Covering the Surface of UPF0122 Protein GX265_04510 with a Helical Minibinder

The target is UPF0122 protein GX265_04510, from the Terrabacteria group, and the chain shown may be one domain of it. The surface to be covered is a patchwork. At one end, M1, L4 and I5 offer greasy side chains, and the same helix continues to the acidic D12. Beside it lies the stretch Y29, Y30, F31, N32, N33 and L34, where aromatic rings give way to polar asparagines, with the acidic E38 just beyond. Toward the far end of the chain, the basic K78 sits among acidic residues that include E75, E89 and E92.

Target sequence: MGNLIYYSALYDYYHNLLTDTQKKYFVDYYFNNLSLQEIADNYEVSKNAISKTLIEVTNKLEELEQNLNLYHNHEKIKNILKDYPNIYEKIEEYI

The binder is a 91-residue helical minibinder. It meets this surface with its first two helices and the loop between them.

Starting binder sequence: DDLFDKFDFYLEHLEKAIDENDKKLAKRLVKRMIKLQEKIISDVEDEDDEEKKKYKKKILKRQKKQLIKLVKKFKDYDEELKEIYEKLKKN

Computed backbone of the complex, before any changes:
């Protein structure tokens, strides 16, 4: 459970760089709250195939974050501007 | 498994996001929690054991009240959150 917030944030930044299958499985598991078995049944594939794809998606999201730093830079900016909430609110939509 | 545990996890992080004035994250969490609540409601309705169903409905009611309380604190962030708050209160 510790990665729910983090992977959700990475997905919001990078989802356009994922394949359609990667997006479908990620959304069903993380956002639609389906079990691996429910997803496997819906797409008529094995649970192992779903689990393997989800691992590949999260690895790809982390690779993208290592190279692009959108999440980490947002967190740094938030911390820098913690005493200046009016400025943070003005720039939040761009980060 | 626990979709109830997942909801409690979201409640904890939502409260933290509100306290840190991270309204973008807080709104994102609320939208995830609404979707999770819909899944929980569906699963509870499918529960055959009436005693388990009643117990799960009690948990669901408590979690909904907690969500309403937290959303109230920052509902003026945008119009979508105001609509979410009003819908939560009416149910």
């Amino acid at each position: 459970m510790g990665n729910l917030i983090y992977y959700s944030a990475l997905y919001d930044y990078y989802h356009n760089l994922l394949t359609d299958t990667q997006k479908k499985y990620f959304v069903d598991y993380y956002f639609n709250n389906l079990s691996l078995q429910e997803i496997a049944d819906n797409y008529e594939v094995s649970k192992n195939a779903i689990s393997k794809t989800l691992i590949e998606v999260t690895n790809k999201l982390e690779e993208l974050e290592q190279n692009l730093n959108l999440y980490h830079n947002h967190e740094k900016i938030k911390n820098i501007l913690k005493d200046y909430p009016n400025i943070y609110e003005k720039i939040e939509e761009y980060i | 498994d626990d979709l109830f545990d997942k909801f409690d996890f979201y409640l904890e992080h939502l409260e933290k996001a509100i306290d840190e004035n991270d309204k973008k994250l807080a709104k994102r969490l609320v939208k995830r929690m609404i979707k999770l609540q819909e899944k929980i409601i569906s699963d509870v309705e499918d529960e055959d054991d009436e005693e388990k169903k009643k117990y799960k409905k009690k948990i669901l009611k408590r979690q909904k009240k907690q969500l309403i309380k937290l959303v109230k604190k920052f509902k003026d962030y945008d119009e979508e959150l105001k609509e979410i708050y009003e819908k939560l209160k009416k149910n």

No experiment stands behind what follows: the structures and every effect on binding are a model's predictions. Each round tests a substitution on the current lead, which at first is the starting binder.

Round 1. The substitution is F9W, in helix 1 of the binder. F9 lies against the target's M1, G2, L4 and I5, a largely greasy patch. Here F9W is predicted to lower binding, so F9 stays in the current lead. W9 reaches the same four target residues, so no contact is lost at the position itself. Elsewhere, the binder's Y10 loses I5 and its E20 loses a salt bridge with K78, while L29 gains I5. The larger indole may simply be too bulky for this patch.

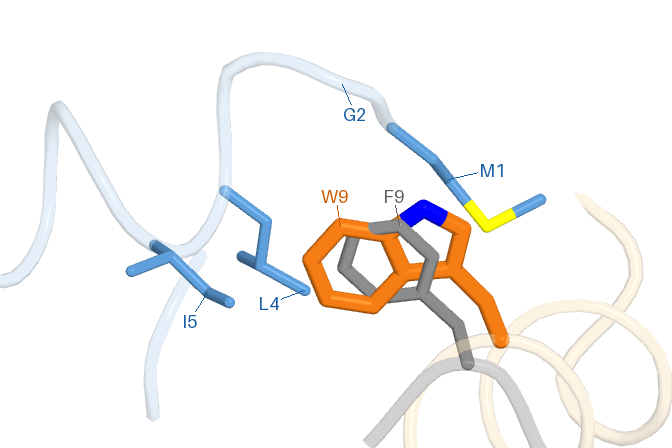
The F9W substitution in close-up, with the old side chain in gray, the new one in orange and the target's M1, G2, L4 and I5 in blue. Each close-up shows one of several predicted models, with close polar atoms joined by dashes; a bond that most other predictions lack is treated as absent in the text.

Round 2. The substitution is L36Y, in helix 2. L36 packs against the target's N33, in the loop after the aromatic stretch. Under L36Y, predicted binding to the target is far worse, and L36 is kept. The model finds no placement of this variant that it trusts, so there are no new contacts to read. Tyrosine is larger than leucine and carries a polar hydroxyl, and either difference could be at fault.

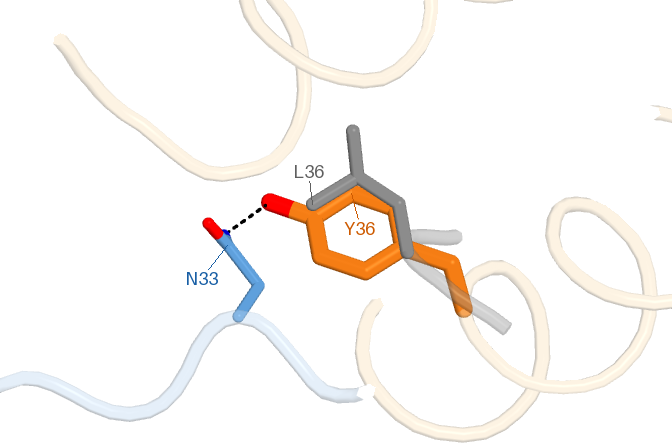
The L36Y substitution in close-up, with the target's N33.

Round 3. The substitution is D5E, near the start of helix 1. D5 makes only slight contact with the target's M1. Swap in D5E and the binder is expected to bind about as well as the current lead, which stays unchanged. E5 has the same slight contact with M1. The charge is preserved and the side chain is only a little longer, which probably explains why so little changes.

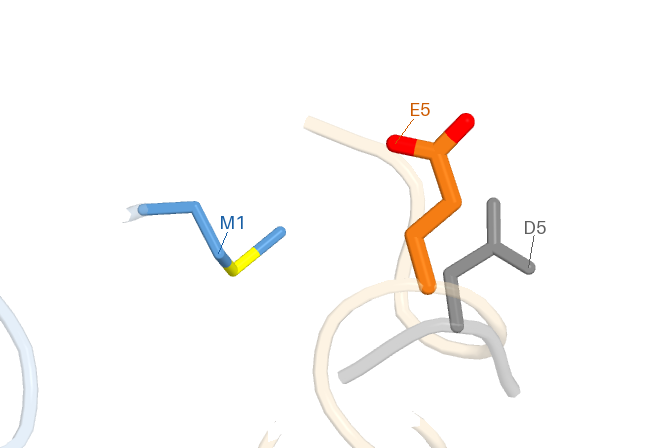
The D5E substitution in close-up, with the target's M1.

Round 4. The substitution is K24Q, early in helix 2. K24 packs on the target's E92, forms a hydrogen bond to E92 through its own backbone, and uses its side chain to reach the backbone of I95. By the model's reckoning, the K24Q variant is about as good a binder as the current lead, and K24 remains. Q24 keeps only the packing on E92. Y10 again loses I5, E20 loses K78 and L29 gains I5, the same shifts seen with W9. The lost hydrogen bonds may therefore contribute little.

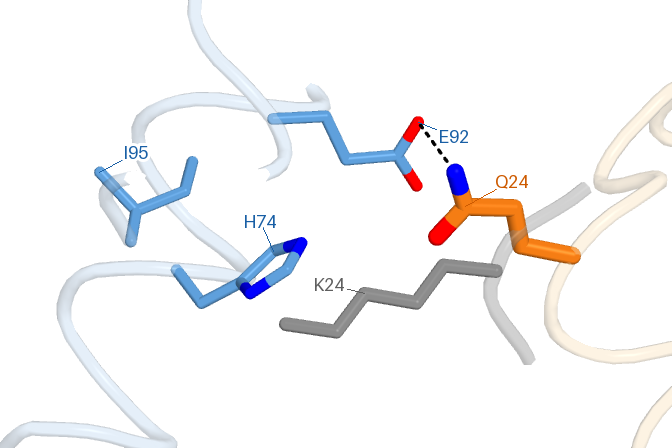
The K24Q substitution in close-up, with the target's H74, E92 and I95.

Round 5. The substitution is F9V, returning to the position beside the target's M1, G2, L4 and I5, all of which F9 touches. Here F9V is predicted to raise binding, and V9 enters the current lead. The smaller side chain packs only on M1 and L4, and K24 loses its hydrogen bonds to E92 and I95. Fewer contacts thus accompany a better prediction. Valine stays greasy while shedding bulk, which fits the poorer showing of tryptophan here, though this remains an inference.

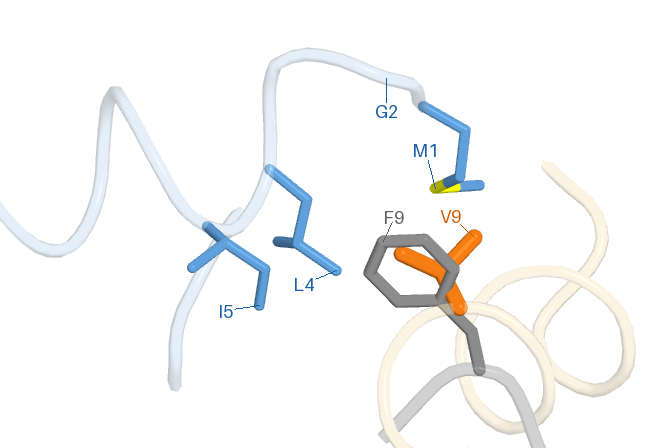
The F9V substitution in close-up, with the target's M1, G2, L4 and I5.

Round 6. The substitution is D48K, in a binder loop away from the interface, where D48 has no steady contact with the target. Under D48K, modelled binding is essentially unaffected, and D48 is retained. K48 finds no steady partner either. Reversing a charge is a drastic change, but at this distance from the target it seems to matter little.

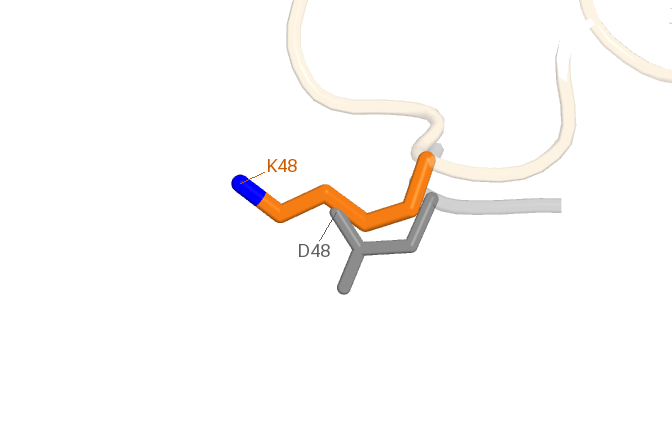
The D48K substitution in close-up, with no target residue near enough to be drawn.

Round 7. The substitution is K35G, in helix 2. K35 packs on the target's N32 and hydrogen-bonds to it. Swap in K35G and the binder is predicted to end up weaker, so K35 stays. G35 has no side chain with which to reach N32 and only grazes N33, and the salt bridge between the binder's R28 and the target's D12 disappears too. The loss of polar contact is a likely cause, but the two losses cannot be separated.

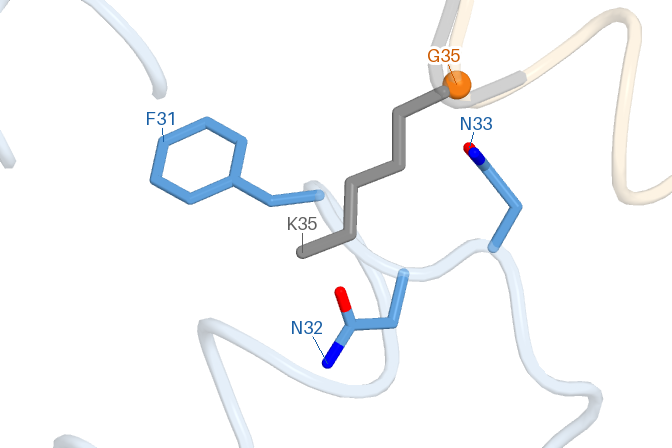
The K35G substitution in close-up, with the target's F31, N32 and N33.

Round 8. The substitution is E38D in the binder, not to be confused with the target's own E38. The binder's E38 sits in helix 2 without a steady target contact. By the model's reckoning, the E38D variant is about as good a binder as the current lead, which carries on unaltered. D38 has no steady contact either, and V9 loses its touch on the target's M1. A like-charged swap off the interface would be expected to do little.

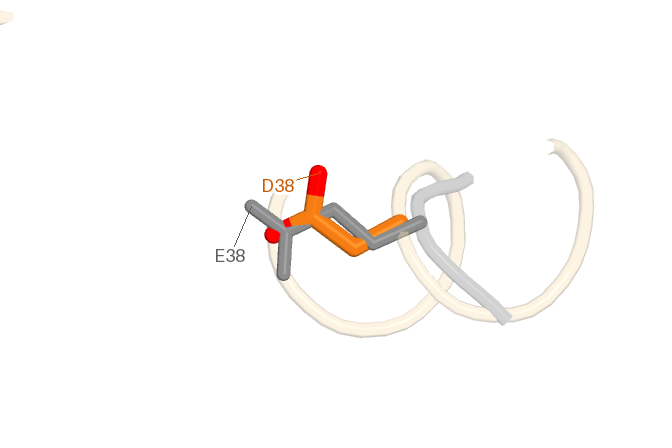
The binder's E38D substitution in close-up, with no target residue near enough to be drawn.

Round 9. The substitution is K6F, in helix 1. In the current lead, K6 packs on the target's M1 and L4, hydrogen-bonds to N33, and reaches the backbone of Y29 and Y30. Here K6F is predicted to lower binding greatly, and K6 is kept. The model offers no reliable placement for F6. Phenylalanine could suit the greasy neighbors, but it cannot replace lysine's hydrogen bonds, which may be why it fails.

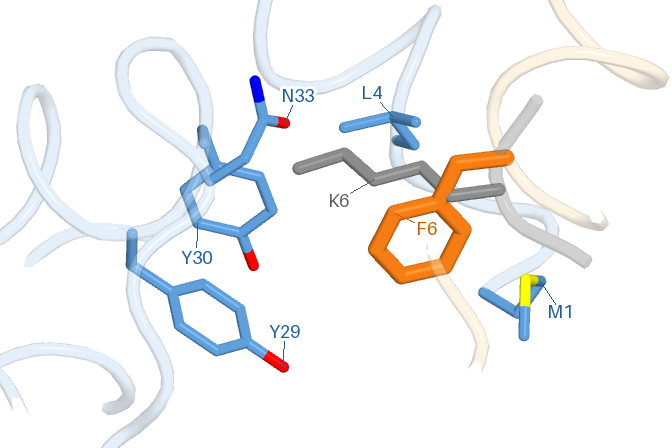
The K6F substitution in close-up, with the target's M1, L4, Y29, Y30 and N33.

Round 10. The substitution is L36Y once more, now in a lead that carries V9. L36 still packs on the target's N33. Under L36Y, binding is again predicted to be far worse, and L36 holds its place. As before, the model cannot settle the variant on the target. Trimming position 9 evidently does not make room for tyrosine at position 36, and the contacts say nothing more.

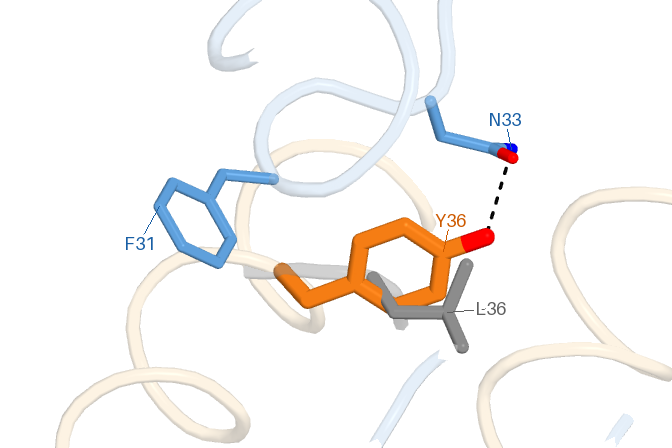
The L36Y substitution in close-up, in the lead carrying V9, with the target's F31 and N33.

Round 11. The substitution is L36K, which puts a flexible, positively charged chain where leucine packs on the target's N33. Swap in L36K and the binder is expected to be far weaker, so L36 remains. Again no dependable placement emerges. Since lysine has no aromatic ring, a ring cannot be the only problem here; a loss of greasy character is a plausible common thread.

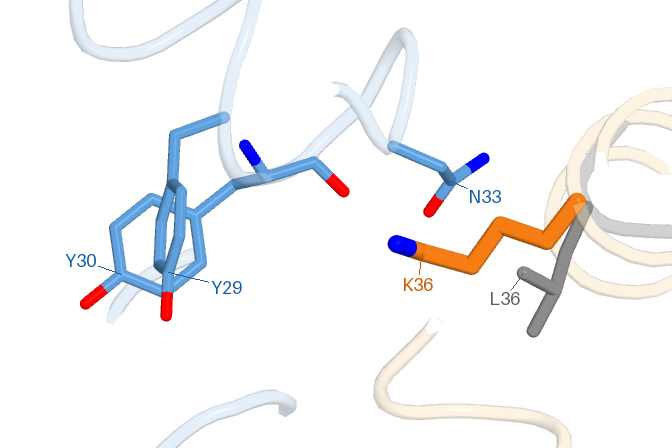
The L36K substitution in close-up, with the variant laid onto the earlier design's pose and the target's Y29, Y30 and N33 drawn.

Round 12. The substitution is R28K, in helix 2, where R28 forms a salt bridge with the target's D12. By the model's reckoning, the R28K variant is a stronger binder than the current lead, and K28 joins V9 in it. K28 keeps the salt bridge with D12, while V9 loses its contact with M1. The positive charge is preserved, but the listed contacts do not explain why lysine should do better than arginine.

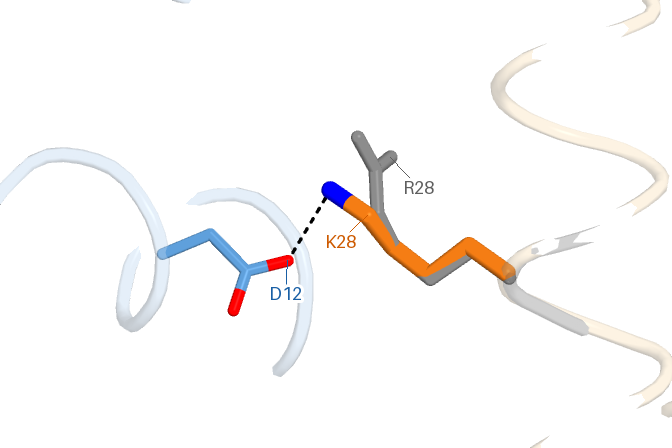
The R28K substitution in close-up, with the target's D12.

Round 13. The substitution is L36Y, tested now beside both V9 and K28. L36 continues to pack on the target's N33. Here L36Y is predicted to lower binding severely, and the lead does not change. No trustworthy placement appears. Tyrosine has now met the same fate in three backgrounds, which suggests that the difficulty belongs to the position itself.

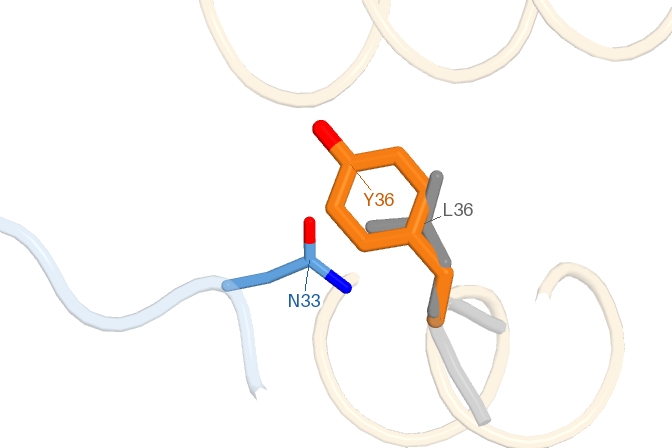
The L36Y substitution in close-up, in the lead carrying V9 and K28, with the target's N33.

Round 14. The substitution is L36E, which brings a negative charge to the spot where leucine meets the target's N33. Under L36E, predicted binding is far worse, and L36 survives again. The variant has no reliable modelled placement. Glutamate and lysine carry opposite charges yet fare alike, so the sign of the charge is unlikely to be the issue; polarity may be.

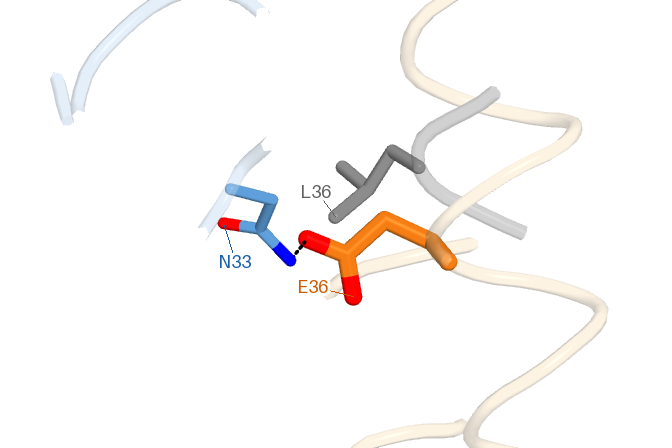
The L36E substitution in close-up, with the target's N33.

Round 15. The substitution is K6H, in helix 1. K6 packs on the target's M1 and L4 and hydrogen-bonds to N33 and to the backbone of Y29 and Y30. Swap in K6H and the binder is predicted to be weaker, so K6 stays. H6 packs on L4 alone, and V9 loses its own contact with L4. Histidine is shorter than lysine, which may be why the hydrogen bonds are gone.

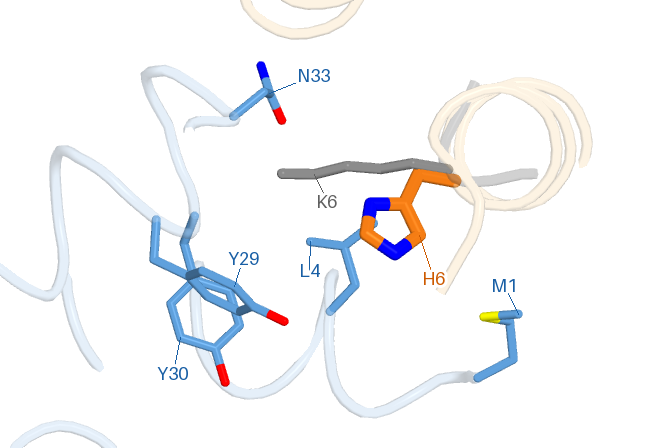
The K6H substitution in close-up, with the target's M1, L4, Y29, Y30 and N33.

Round 16. The substitution is R32K, in helix 2. R32 forms a salt bridge with the target's D12 and packs on F31. By the model's reckoning, the R32K variant is a weaker binder than the current lead, and R32 is retained. K32 loses the salt bridge and only brushes F31. Both residues are positive, so charge alone does not suffice; arginine's larger, flat end group may be what serves both neighbors.

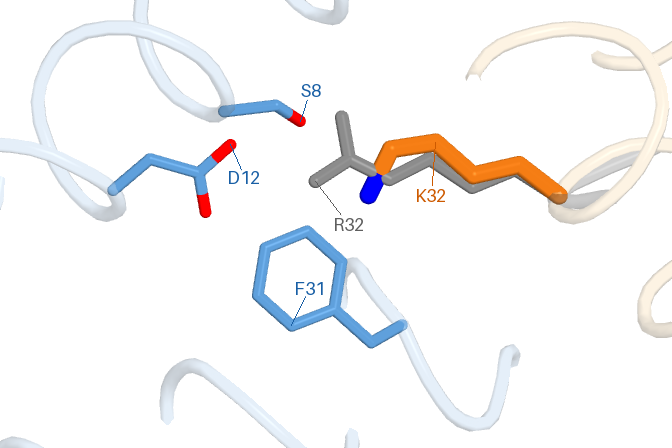
The R32K substitution in close-up, with the target's S8, D12 and F31.

Round 17. The substitution is D19N, in helix 1, where D19 has no steady contact with the target. Here D19N is predicted to keep binding about steady, and D19 remains. N19 makes no steady contact either. Removing a negative charge at this point appears to be of little consequence, as might be expected away from the interface.

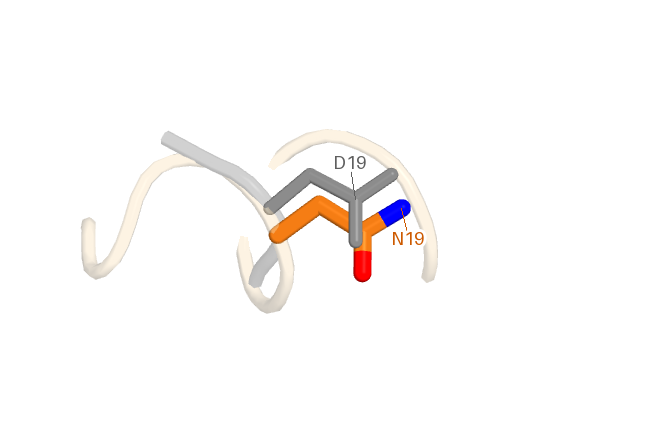
The D19N substitution in close-up, with no target residue near enough to be drawn.

Round 18. The substitution is K28N, at the position where lysine now forms a salt bridge with the target's D12. Under K28N, modelled binding is worse, and K28 stays. N28 has no steady target contact. Asparagine is shorter and uncharged, so it cannot form that salt bridge, and this loss is the likely reason.

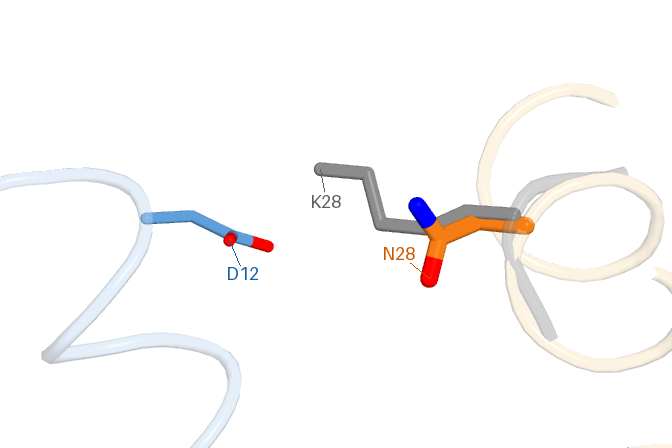
The K28N substitution in close-up, with the target's D12.

Round 19. The substitution is K24G, early in helix 2, where K24 now does no more than pack on the target's E92. Swap in K24G and the binder is predicted to perform about as well as the current lead, which stands. G24 has only a marginal contact with E92. Together with the glutamine result, this suggests that the side chain at position 24 contributes little.

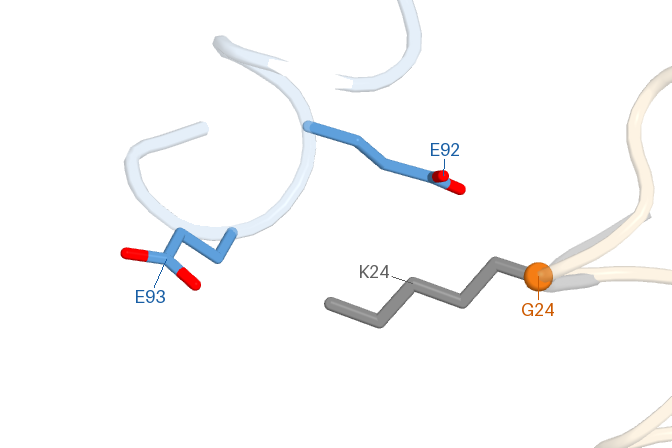
The K24G substitution in close-up, with the target's E92 and E93.

The best design overall is therefore the starting binder with F9V and R28K, and it is predicted to bind far better than the start.

Final binder sequence: DDLFDKFDVYLEHLEKAIDENDKKLAKKLVKRMIKLQEKIISDVEDEDDEEKKKYKKKILKRQKKQLIKLVKKFKDYDEELKEIYEKLKKN

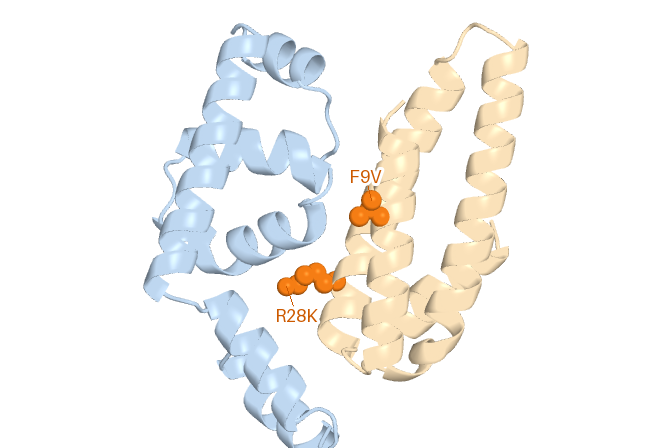
The whole final complex, with the target in pale blue, the binder in pale orange and the side chains that differ from the start as orange spheres.

What this target wants, so far as the predictions go, is a modest greasy contact flanked by well-placed positive charge. At position 9, facing L4, they favor valine over phenylalanine and phenylalanine over tryptophan, so bulk is best avoided. At position 36, beside N33, only leucine holds up: tyrosine, lysine and glutamate all fare far worse.

Around D12, the predictions favor a positive side chain at both 28 and 32, but not the same one. Position 28 does best with lysine and suffers with neutral asparagine, while position 32 needs arginine, which also covers F31. Position 6 favors lysine, which combines packing on M1 and L4 with hydrogen bonds around Y29, Y30 and N33; phenylalanine and histidine both lose out. Lysine at 35, next to N32, is favored over glycine, though that comparison also involves a lost contact with D12.

Position 24 tolerates glutamine and glycine, and positions 5, 19, 38 and 48 accept the single changes tried, so they offer freedom more than gain. Other contacts, such as the binder's E20 and D22 with K78, or K39 with the target's E38, were never varied directly, and their worth remains open.